# Nanobody substitutions at the interface with a DUF2087 protein

Target, a DUF2087 domain-containing protein from Syntrophomonas: MENKKIISRENFIKRLLNIFLRSGLSEFPSDYTNLHVLLKSAILTLDKTAIFSEKEINRNLDYWISNISNLTPMKDIDHVTLRRMLVDAGYLTRNRDGSCYQVSLSGDGQPVFDDAIEQVDVIAVIKSEREEIARRKREYMEKLNSP

Starting nanobody: QVQLQESGGGLVQAGGSLRLSCAASGNTSGIALMGWYRQAPGKERELVASILRKYGGYYADSVKGRFTISRDNAKNTVYLQMNSLKPEDTAVYYCAARLSSRDFDTPGRGGGFDYWGQGTQVTVSS

Backbone model:
């Protein structure tokens, strides 16, 4: 039996929040699991059955980056850099002349993700946690000011 | 086309160390992922370690803390430093590489390694 661990939905979300809320993002994570959590999160909204032109895949990735940038600073990672890393890590396949891209179904060198991760709305999860952090801070400050 | 050549295998006593090397030749500029697999007699081939360009490496749980993968991009060579070797590490070790740009016609097929070496035998005696 191959000794690969499955990344659970819970672990995926914890790592996702650590990447985007606590650390900020100026380069790809050097940690293997965190790198792959980031890359997986970028392709979750892509149609798994579509064949994308280069222009189409760039537009989709640029949209994802724009949404993340509204939530946390992103430096030095643009849609071209992200696209290349997604291909390198095996989350996208491309043909030789770069005219066609498609989401990969699975591959070696990647962790195994629980199927429940396909249901995760990355932007909503990050927004919800930011709101929860703000709420807890307000409650704590109210307790400190109580007579 | 990419050719992969492993070296550094051999016979070693338990507790010993070996360093495997895998030199890539041919059209190597597009190599994104390199890794090491092993296959022991009667067992399925398993991914031992991999490294994606300059980023952190994957390690199977059975080798964490004992094996280190590294890459010399100038030499197009990946290394597997194997320390504290055990008889259970006895296997044929295969180098593998994935290209960023692939010459294949089947959309959606992905994630795997495109090129494989011939393998190098590692034998750890007790």
């Amino acid at each position: 039996m191959e000794n690969k661990k499955i990344i659970s939905r819970e672990n995926f979300i914890k790592r996702l929040l650590n990447i985007f809320l606590r650390s900020g993002l100026s380069e790809f994570p050097s940690d293997y699991t965190n790198l792959h959590v980031l890359l997986k999160s970028a392709i979750l909204t892509l149609d798994k059955t579509a064949i994308f032109s280069e222009k189409e895949i760039n537009r989709n990735l640029d949209y994802w980056i724009s949404n993340i940038s509204n939530l946390t600073p992103m430096k030095d990672i643009d849609h071209v850099t992200l696209r290349r890393m997604l291909v390198d890590a095996g989350y996208l396949t491309r043909n030789r002349d770069g005219s066609c891209y498609q989401v990969s179904l699975s591959g070696d060198g990647q962790p195994v993700f629980d199927d429940a991760i396909e249901q995760v709305d990355v932007i909503a999860v990050i927004k919800s946690e930011r709101e929860e952090i703000a709420r807890r801070k307000r409650e704590y400050m109210e307790k400190l000011n109580s007579p | 086309q990419v050719q992969l050549q492993e070296s550094g295998g051999g016979l070693v006593q338990a507790g010993g160390s070996l360093r495997l090397s895998c030199a890539a030749s041919g059209n190597t500029s597009g190599i994104a992922l390199m890794g090491w697999y092993r296959q022991a007699p009667g067992k399925e081939r398993e991914l031992v370690a991999s490294i994606l360009r300059k980023y952190g490496g994957y390690y199977a749980d059975s080798v964490k803390g004992r094996f280190t993968i590294s890459r010399d991009n100038a030499k197009n060579t990946v290394y597997l430093q194997m320390n504290s070797l055990k008889p259970e590490d006895t296997a044929v070790y295969y180098c593998a590489a994935r290209l960023s740009s692939r010459d294949f016609d089947t959309p959606g097929r992905g994630g795997g390694f495109d090129y494989w070496g011939q393998g190098t035998q590692v034998t750890v005696s007790s």

The site spans the target's Glu27–Leu35 stretch, a helical patch around Met85 and Asp88, and the strands and loops from Thr93 to Asp108. The binder's CDR2 faces the first two regions, and its CDR3 mainly the third. Numbering is sequential along each chain, with no antibody scheme applied.

All structures and binding effects here come from computation, not measurement. Each round is compared with the baseline, the best design so far.

## CDR2 and the helical patch

Round 1 introduces p.Tyr55Leu + p.Pro107Tyr, and predicted binding is far worse than for the starting design. No reliable pose emerges. In the baseline, binder Tyr55 rests against target Phe28, Leu35 and Met85, while binder Pro107 only grazes target Gln102. Leucine may fill that hydrophobic patch less well than an aromatic ring, but either substitution could be responsible.

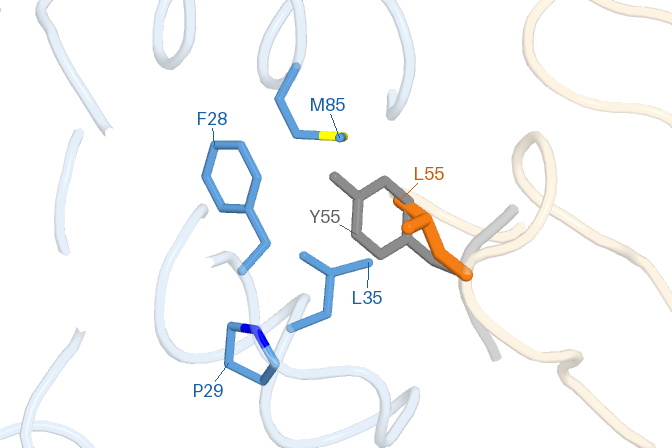
Substitution p.Tyr55Leu on the earlier design's pose, with the old side chain gray, the new one orange, and target Phe28, Pro29, Leu35 and Met85 blue. Throughout, dashed lines are the polar contacts of just the one model drawn; the text counts only contacts that most of the models share.

Round 2 tests p.Arg53Gly, which is predicted to bind about as well as the baseline. Binder Arg53 forms a salt bridge with target Asp88, whereas glycine makes no stable contact. Binder Glu46 also comes near the like-charged target Glu2. The bridge seems dispensable, perhaps because water competes for both charges. The baseline is retained.

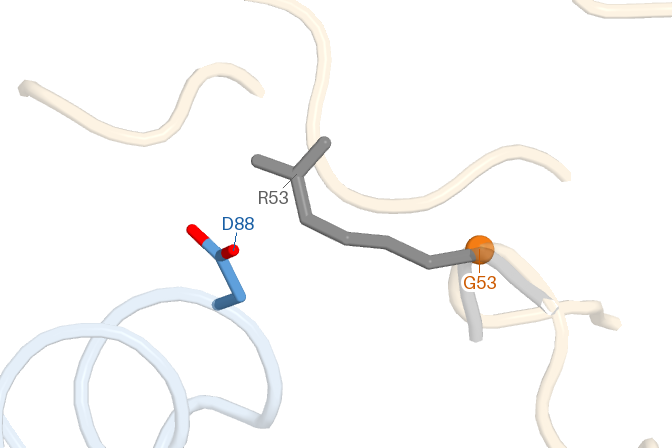
Substitution p.Arg53Gly with target Asp88.

In round 3, p.Leu52Phe + p.Arg102Gln appears in the model to impair binding severely. Baseline Leu52 sits against target Met85, Asp88 and Ala89, and binder Arg102 only brushes target Arg94–Arg96. The variant cannot be placed with confidence and is dropped. Phenylalanine may be too bulky here, although its effect is not isolated.

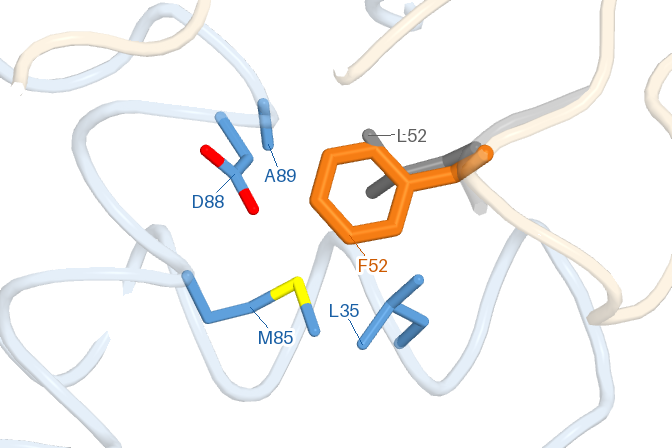
Substitution p.Leu52Phe on the earlier design's pose, with target Leu35, Met85, Asp88 and Ala89.

The p.Leu52Glu form of round 4 is predicted to grip the target far less tightly, again without a dependable pose. Glutamate would put a negative charge against the target's nonpolar Met85 and Ala89 and beside its acidic Asp88. This single substitution suggests that the position needs a hydrophobic side chain, and leucine stays.

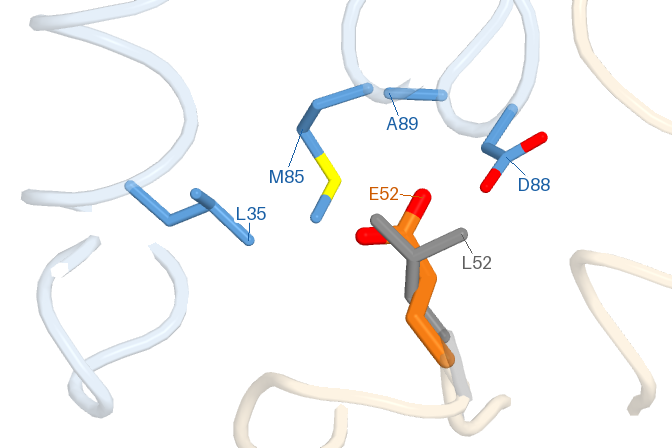
Substitution p.Leu52Glu on the earlier design's pose, with target Leu35, Met85, Asp88 and Ala89.

## CDR1, CDR3 and the Arg94–Arg96 segment

With p.Leu33Thr + p.Asp103Tyr in round 5, binding is expected to increase greatly, and this variant becomes the baseline. Binder Asp103 gives up its salt bridge with target Arg96, and the tyrosine lies along target Arg94, Asn95 and Arg96. A broad ring may suit these long, polar side chains better than one ion pair does. Binder Leu33 has only marginal contacts, and Thr33 has no stable ones.

The pose also shifts. Binder Gly56 and Gly57 gain backbone hydrogen bonds with target Pro29 and Ser30, respectively, and binder Tyr55 trades target Leu35 for Glu27. Binder Arg98 loses its hydrogen bond to the backbone of target Asp88. The gain cannot be assigned to either substitution alone.

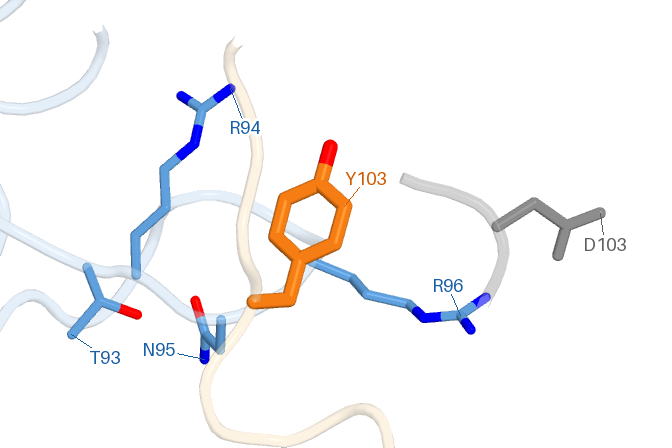
Substitution p.Asp103Tyr, with the old binder laid onto the new pose beside target Thr93, Arg94, Asn95 and Arg96.

Round 6 applies p.Ala32Leu + p.Asp105Leu, with a far worse predicted result that leaves the baseline in place. Binder Ala32 touches target Asp88, and binder Asp105 lies at the fringe of target Asn95 and Arg96. The variant has no credible pose. Leucine might crowd Asp88 or remove a helpful charge near Arg96, and the pair does not distinguish these possibilities.

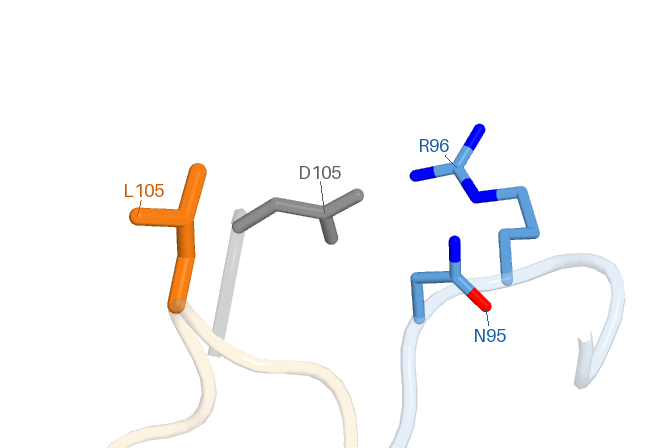
Substitution p.Asp105Leu with target Asn95 and Arg96.

Versus the baseline, the p.Ser101Pro + p.Gly112Ser variant of round 7 is predicted to be the stronger binder, and both substitutions are carried forward. Binder Ser101 has no lasting contact, whereas proline rests on target Arg94 and may also stiffen CDR3. Binder position 112 loses a faint contact with target Asp108. Proline offers the more visible explanation, but it is not tested alone.

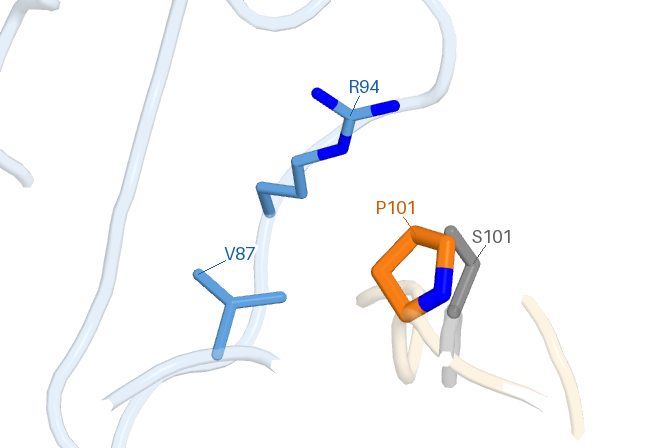
Substitution p.Ser101Pro with target Val87 and Arg94.

## CDR2 along Glu27–Tyr32, and partners in CDR3

In round 8, p.Gly56Ser + p.Arg102Leu appears to weaken modelled binding sharply and is not adopted. Binder Gly56 forms backbone hydrogen bonds with target Pro29 and Ser30, while serine merely lies against target Ser30 and Asp31. Binder Gly57 loses its bond to target Ser30, and binder Leu52 and Tyr55 lose contact with target Leu35 and Glu27, respectively.

Binder Leu102 keeps the backbone bond to target Arg94 and adds contact with target Gly90 and Thr93, and binder Arg53 settles against target Asp88. The losses cluster in CDR2, suggesting that its close backbone pairing needs glycine, though Leu102 may contribute.

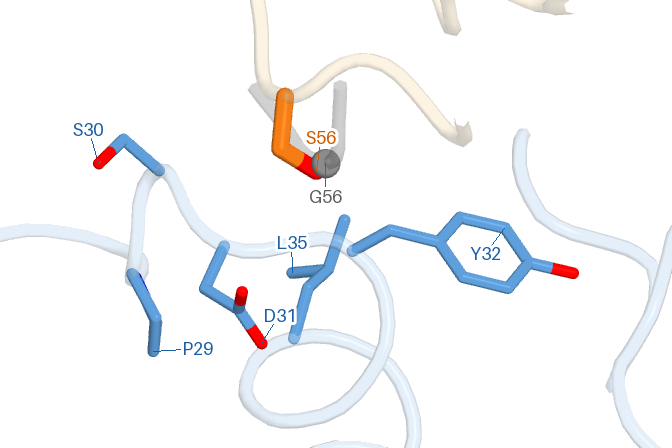
Substitution p.Gly56Ser with target Pro29, Ser30, Asp31, Tyr32 and Leu35.

The p.Tyr55Arg form of round 9 is expected to hold the target less tightly, so tyrosine stays. Arginine keeps contact with target Glu27 and Phe28 and adds a salt bridge to Glu27, but it loses target Met85. Binder Leu52 also parts from target Leu35, and binder Gly56 loses its bond to target Pro29. The new ion pair apparently cannot make up for the ring's packing.

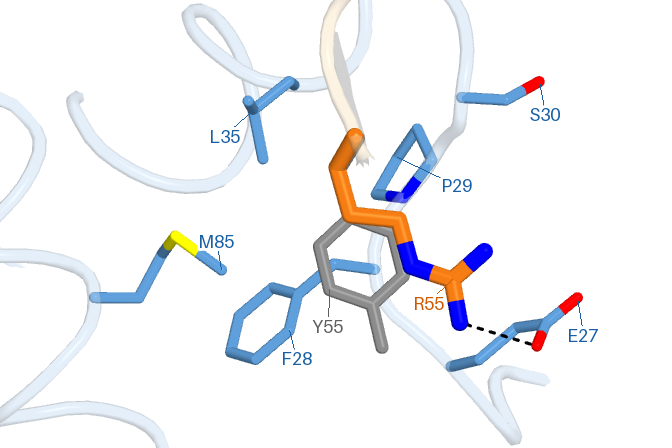
Substitution p.Tyr55Arg with target Glu27, Phe28, Pro29, Leu35 and Met85.

Once p.Gly57Lys is introduced in round 10, predicted binding increases, giving a new baseline. Glycine and lysine make the same backbone hydrogen bonds with target Ser30 and Tyr32, so the contacts do not explain the gain. One possibility is that a residue less flexible than glycine steadies the paired backbone.

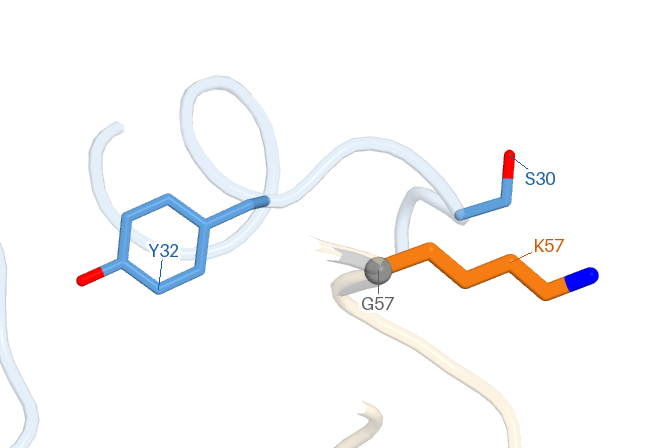
Substitution p.Gly57Lys with target Ser30 and Tyr32.

Round 11 combines p.Tyr55Phe + p.Tyr103Asn, and predicted binding is worse, so both tyrosines remain. Binder Phe55 keeps target Glu27, Phe28 and Met85 but loses Pro29. Binder Asn103 exchanges packing on target Asn95 and Arg96 for a backbone bond with Arg94, while binder Pro101 and Arg102 lose their contacts with that arginine. The larger rearrangement is in CDR3, but the missing hydroxyl at binder position 55 may also matter.

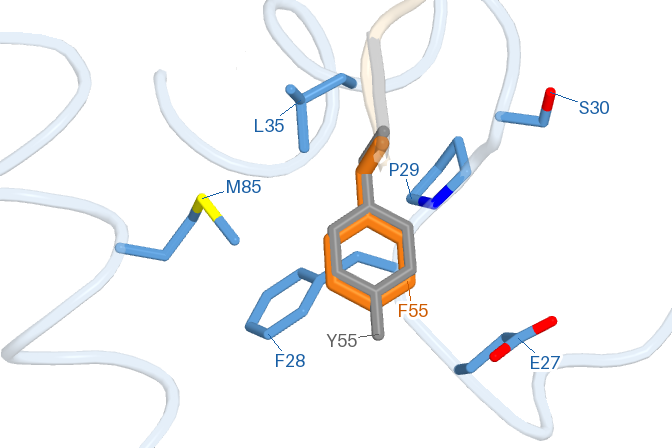
Substitution p.Tyr55Phe with target Glu27, Phe28, Pro29, Leu35 and Met85.

In round 12, the p.Arg53His + p.Tyr58Phe variant is computed to be about as good a binder as the baseline, which is kept. Binder His53 replaces the salt bridge to target Asp88 with a hydrogen bond and touches target Met85. Binder Phe58 meets target Tyr32 as tyrosine does, suggesting that the ring matters more than its hydroxyl.

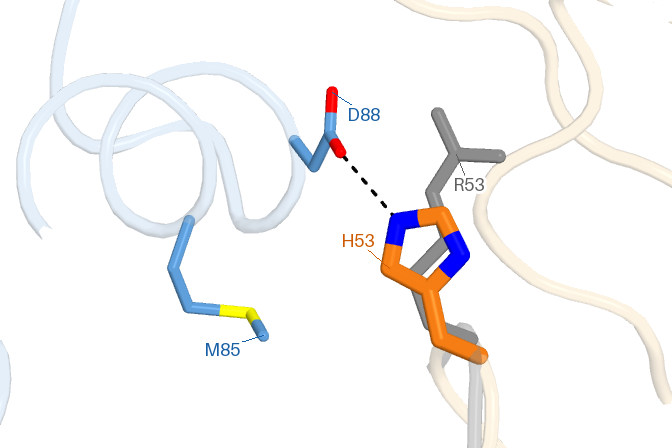
Substitution p.Arg53His with target Met85 and Asp88.

Round 13 tests p.Lys57Tyr, which appears to have little effect on predicted binding, and lysine is retained. Tyrosine preserves the backbone bonds with target Ser30 and Tyr32 and adds packing on Ser30. Since an uncharged residue does about as well, lysine's charge is unlikely to explain round 10.

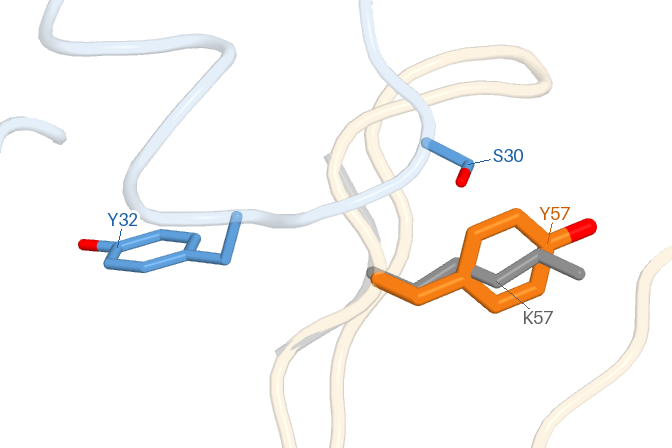
Substitution p.Lys57Tyr with target Ser30 and Tyr32.

The p.Gly56Ser + p.Tyr103Leu form of round 14 is modelled to grip the target much less tightly and is set aside. Its pose is unresolved. The substitutions alter both the glycine paired with target Pro29 and Ser30 and the ring lying on target Asn95 and Arg96. The result agrees with rounds 8 and 11, without isolating either position.

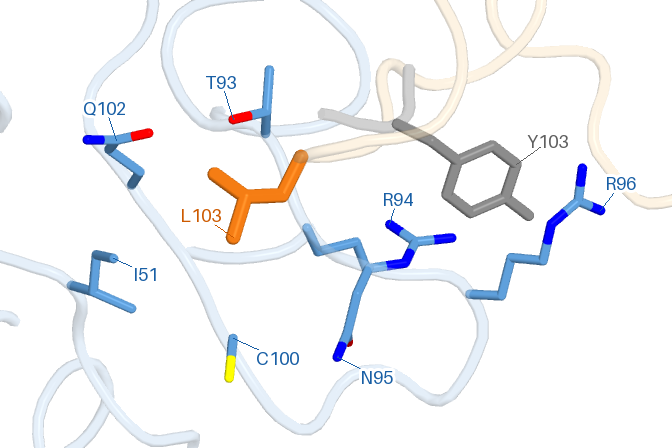
Substitution p.Tyr103Leu with target Thr93, Arg94, Asn95, Arg96 and Gln102.

## The CDR3 rim near Asp108

With p.Arg109His in round 15, binding is expected to stay roughly level, and the baseline stands. Either residue only skims target Asp108. Salt bridges appear elsewhere, from binder Arg98 and Arg102 to target Asp108 and from binder Asp105 to target Arg96, but they bring no clear predicted benefit.

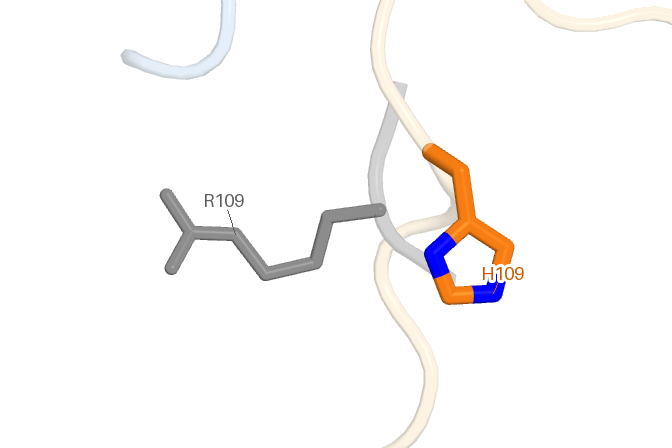
Close-up of p.Arg109His, with no target residue near enough to be drawn.

## The complete interface

The best design, reached in round 10: QVQLQESGGGLVQAGGSLRLSCAASGNTSGIATMGWYRQAPGKERELVASILRKYGKYYADSVKGRFTISRDNAKNTVYLQMNSLKPEDTAVYYCAARLSPRYFDTPGRGGSFDYWGQGTQVTVSS

It carries p.Leu33Thr + p.Gly57Lys + p.Ser101Pro + p.Asp103Tyr + p.Gly112Ser. Its interface is modelled with confidence, and its predicted binding is far better than that of the starting design.

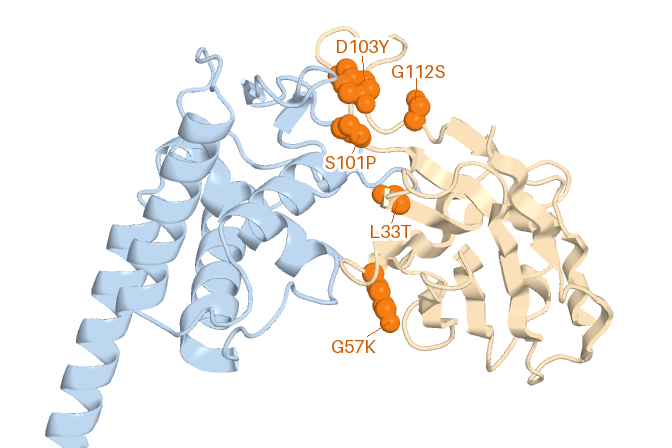
The whole final complex, with the target pale blue, the binder pale orange and the side chains that differ from the start as orange spheres.

In CDR2, the predictions favor a compact hydrophobic leucine at binder position 52 and tyrosine at 55, both against target Met85 and its neighbors. Backbone pairing along target Pro29–Tyr32 appears best served by glycine at binder position 56, with lysine or tyrosine preferred to glycine at 57. Either tested aromatic seems adequate at binder position 58, and position 53 is tolerant.

In CDR3, they favor binder Pro101 and Tyr103 along target Arg94–Arg96, although both are supported only by paired substitutions. Binder Ser100 hydrogen-bonds to target Asp88, and binder Phe104 packs broadly across target Thr93–Asn95 and Cys100–Gln102, but neither is varied.

The clearest substitutions to avoid are glutamate at binder position 52 and arginine at 55. Paired results also argue for caution with bulkier residues at binder positions 32, 52 and 56, and with removing the ring at 103. Overall, the predictions favor close packing and intact backbone hydrogen bonds over additional salt bridges.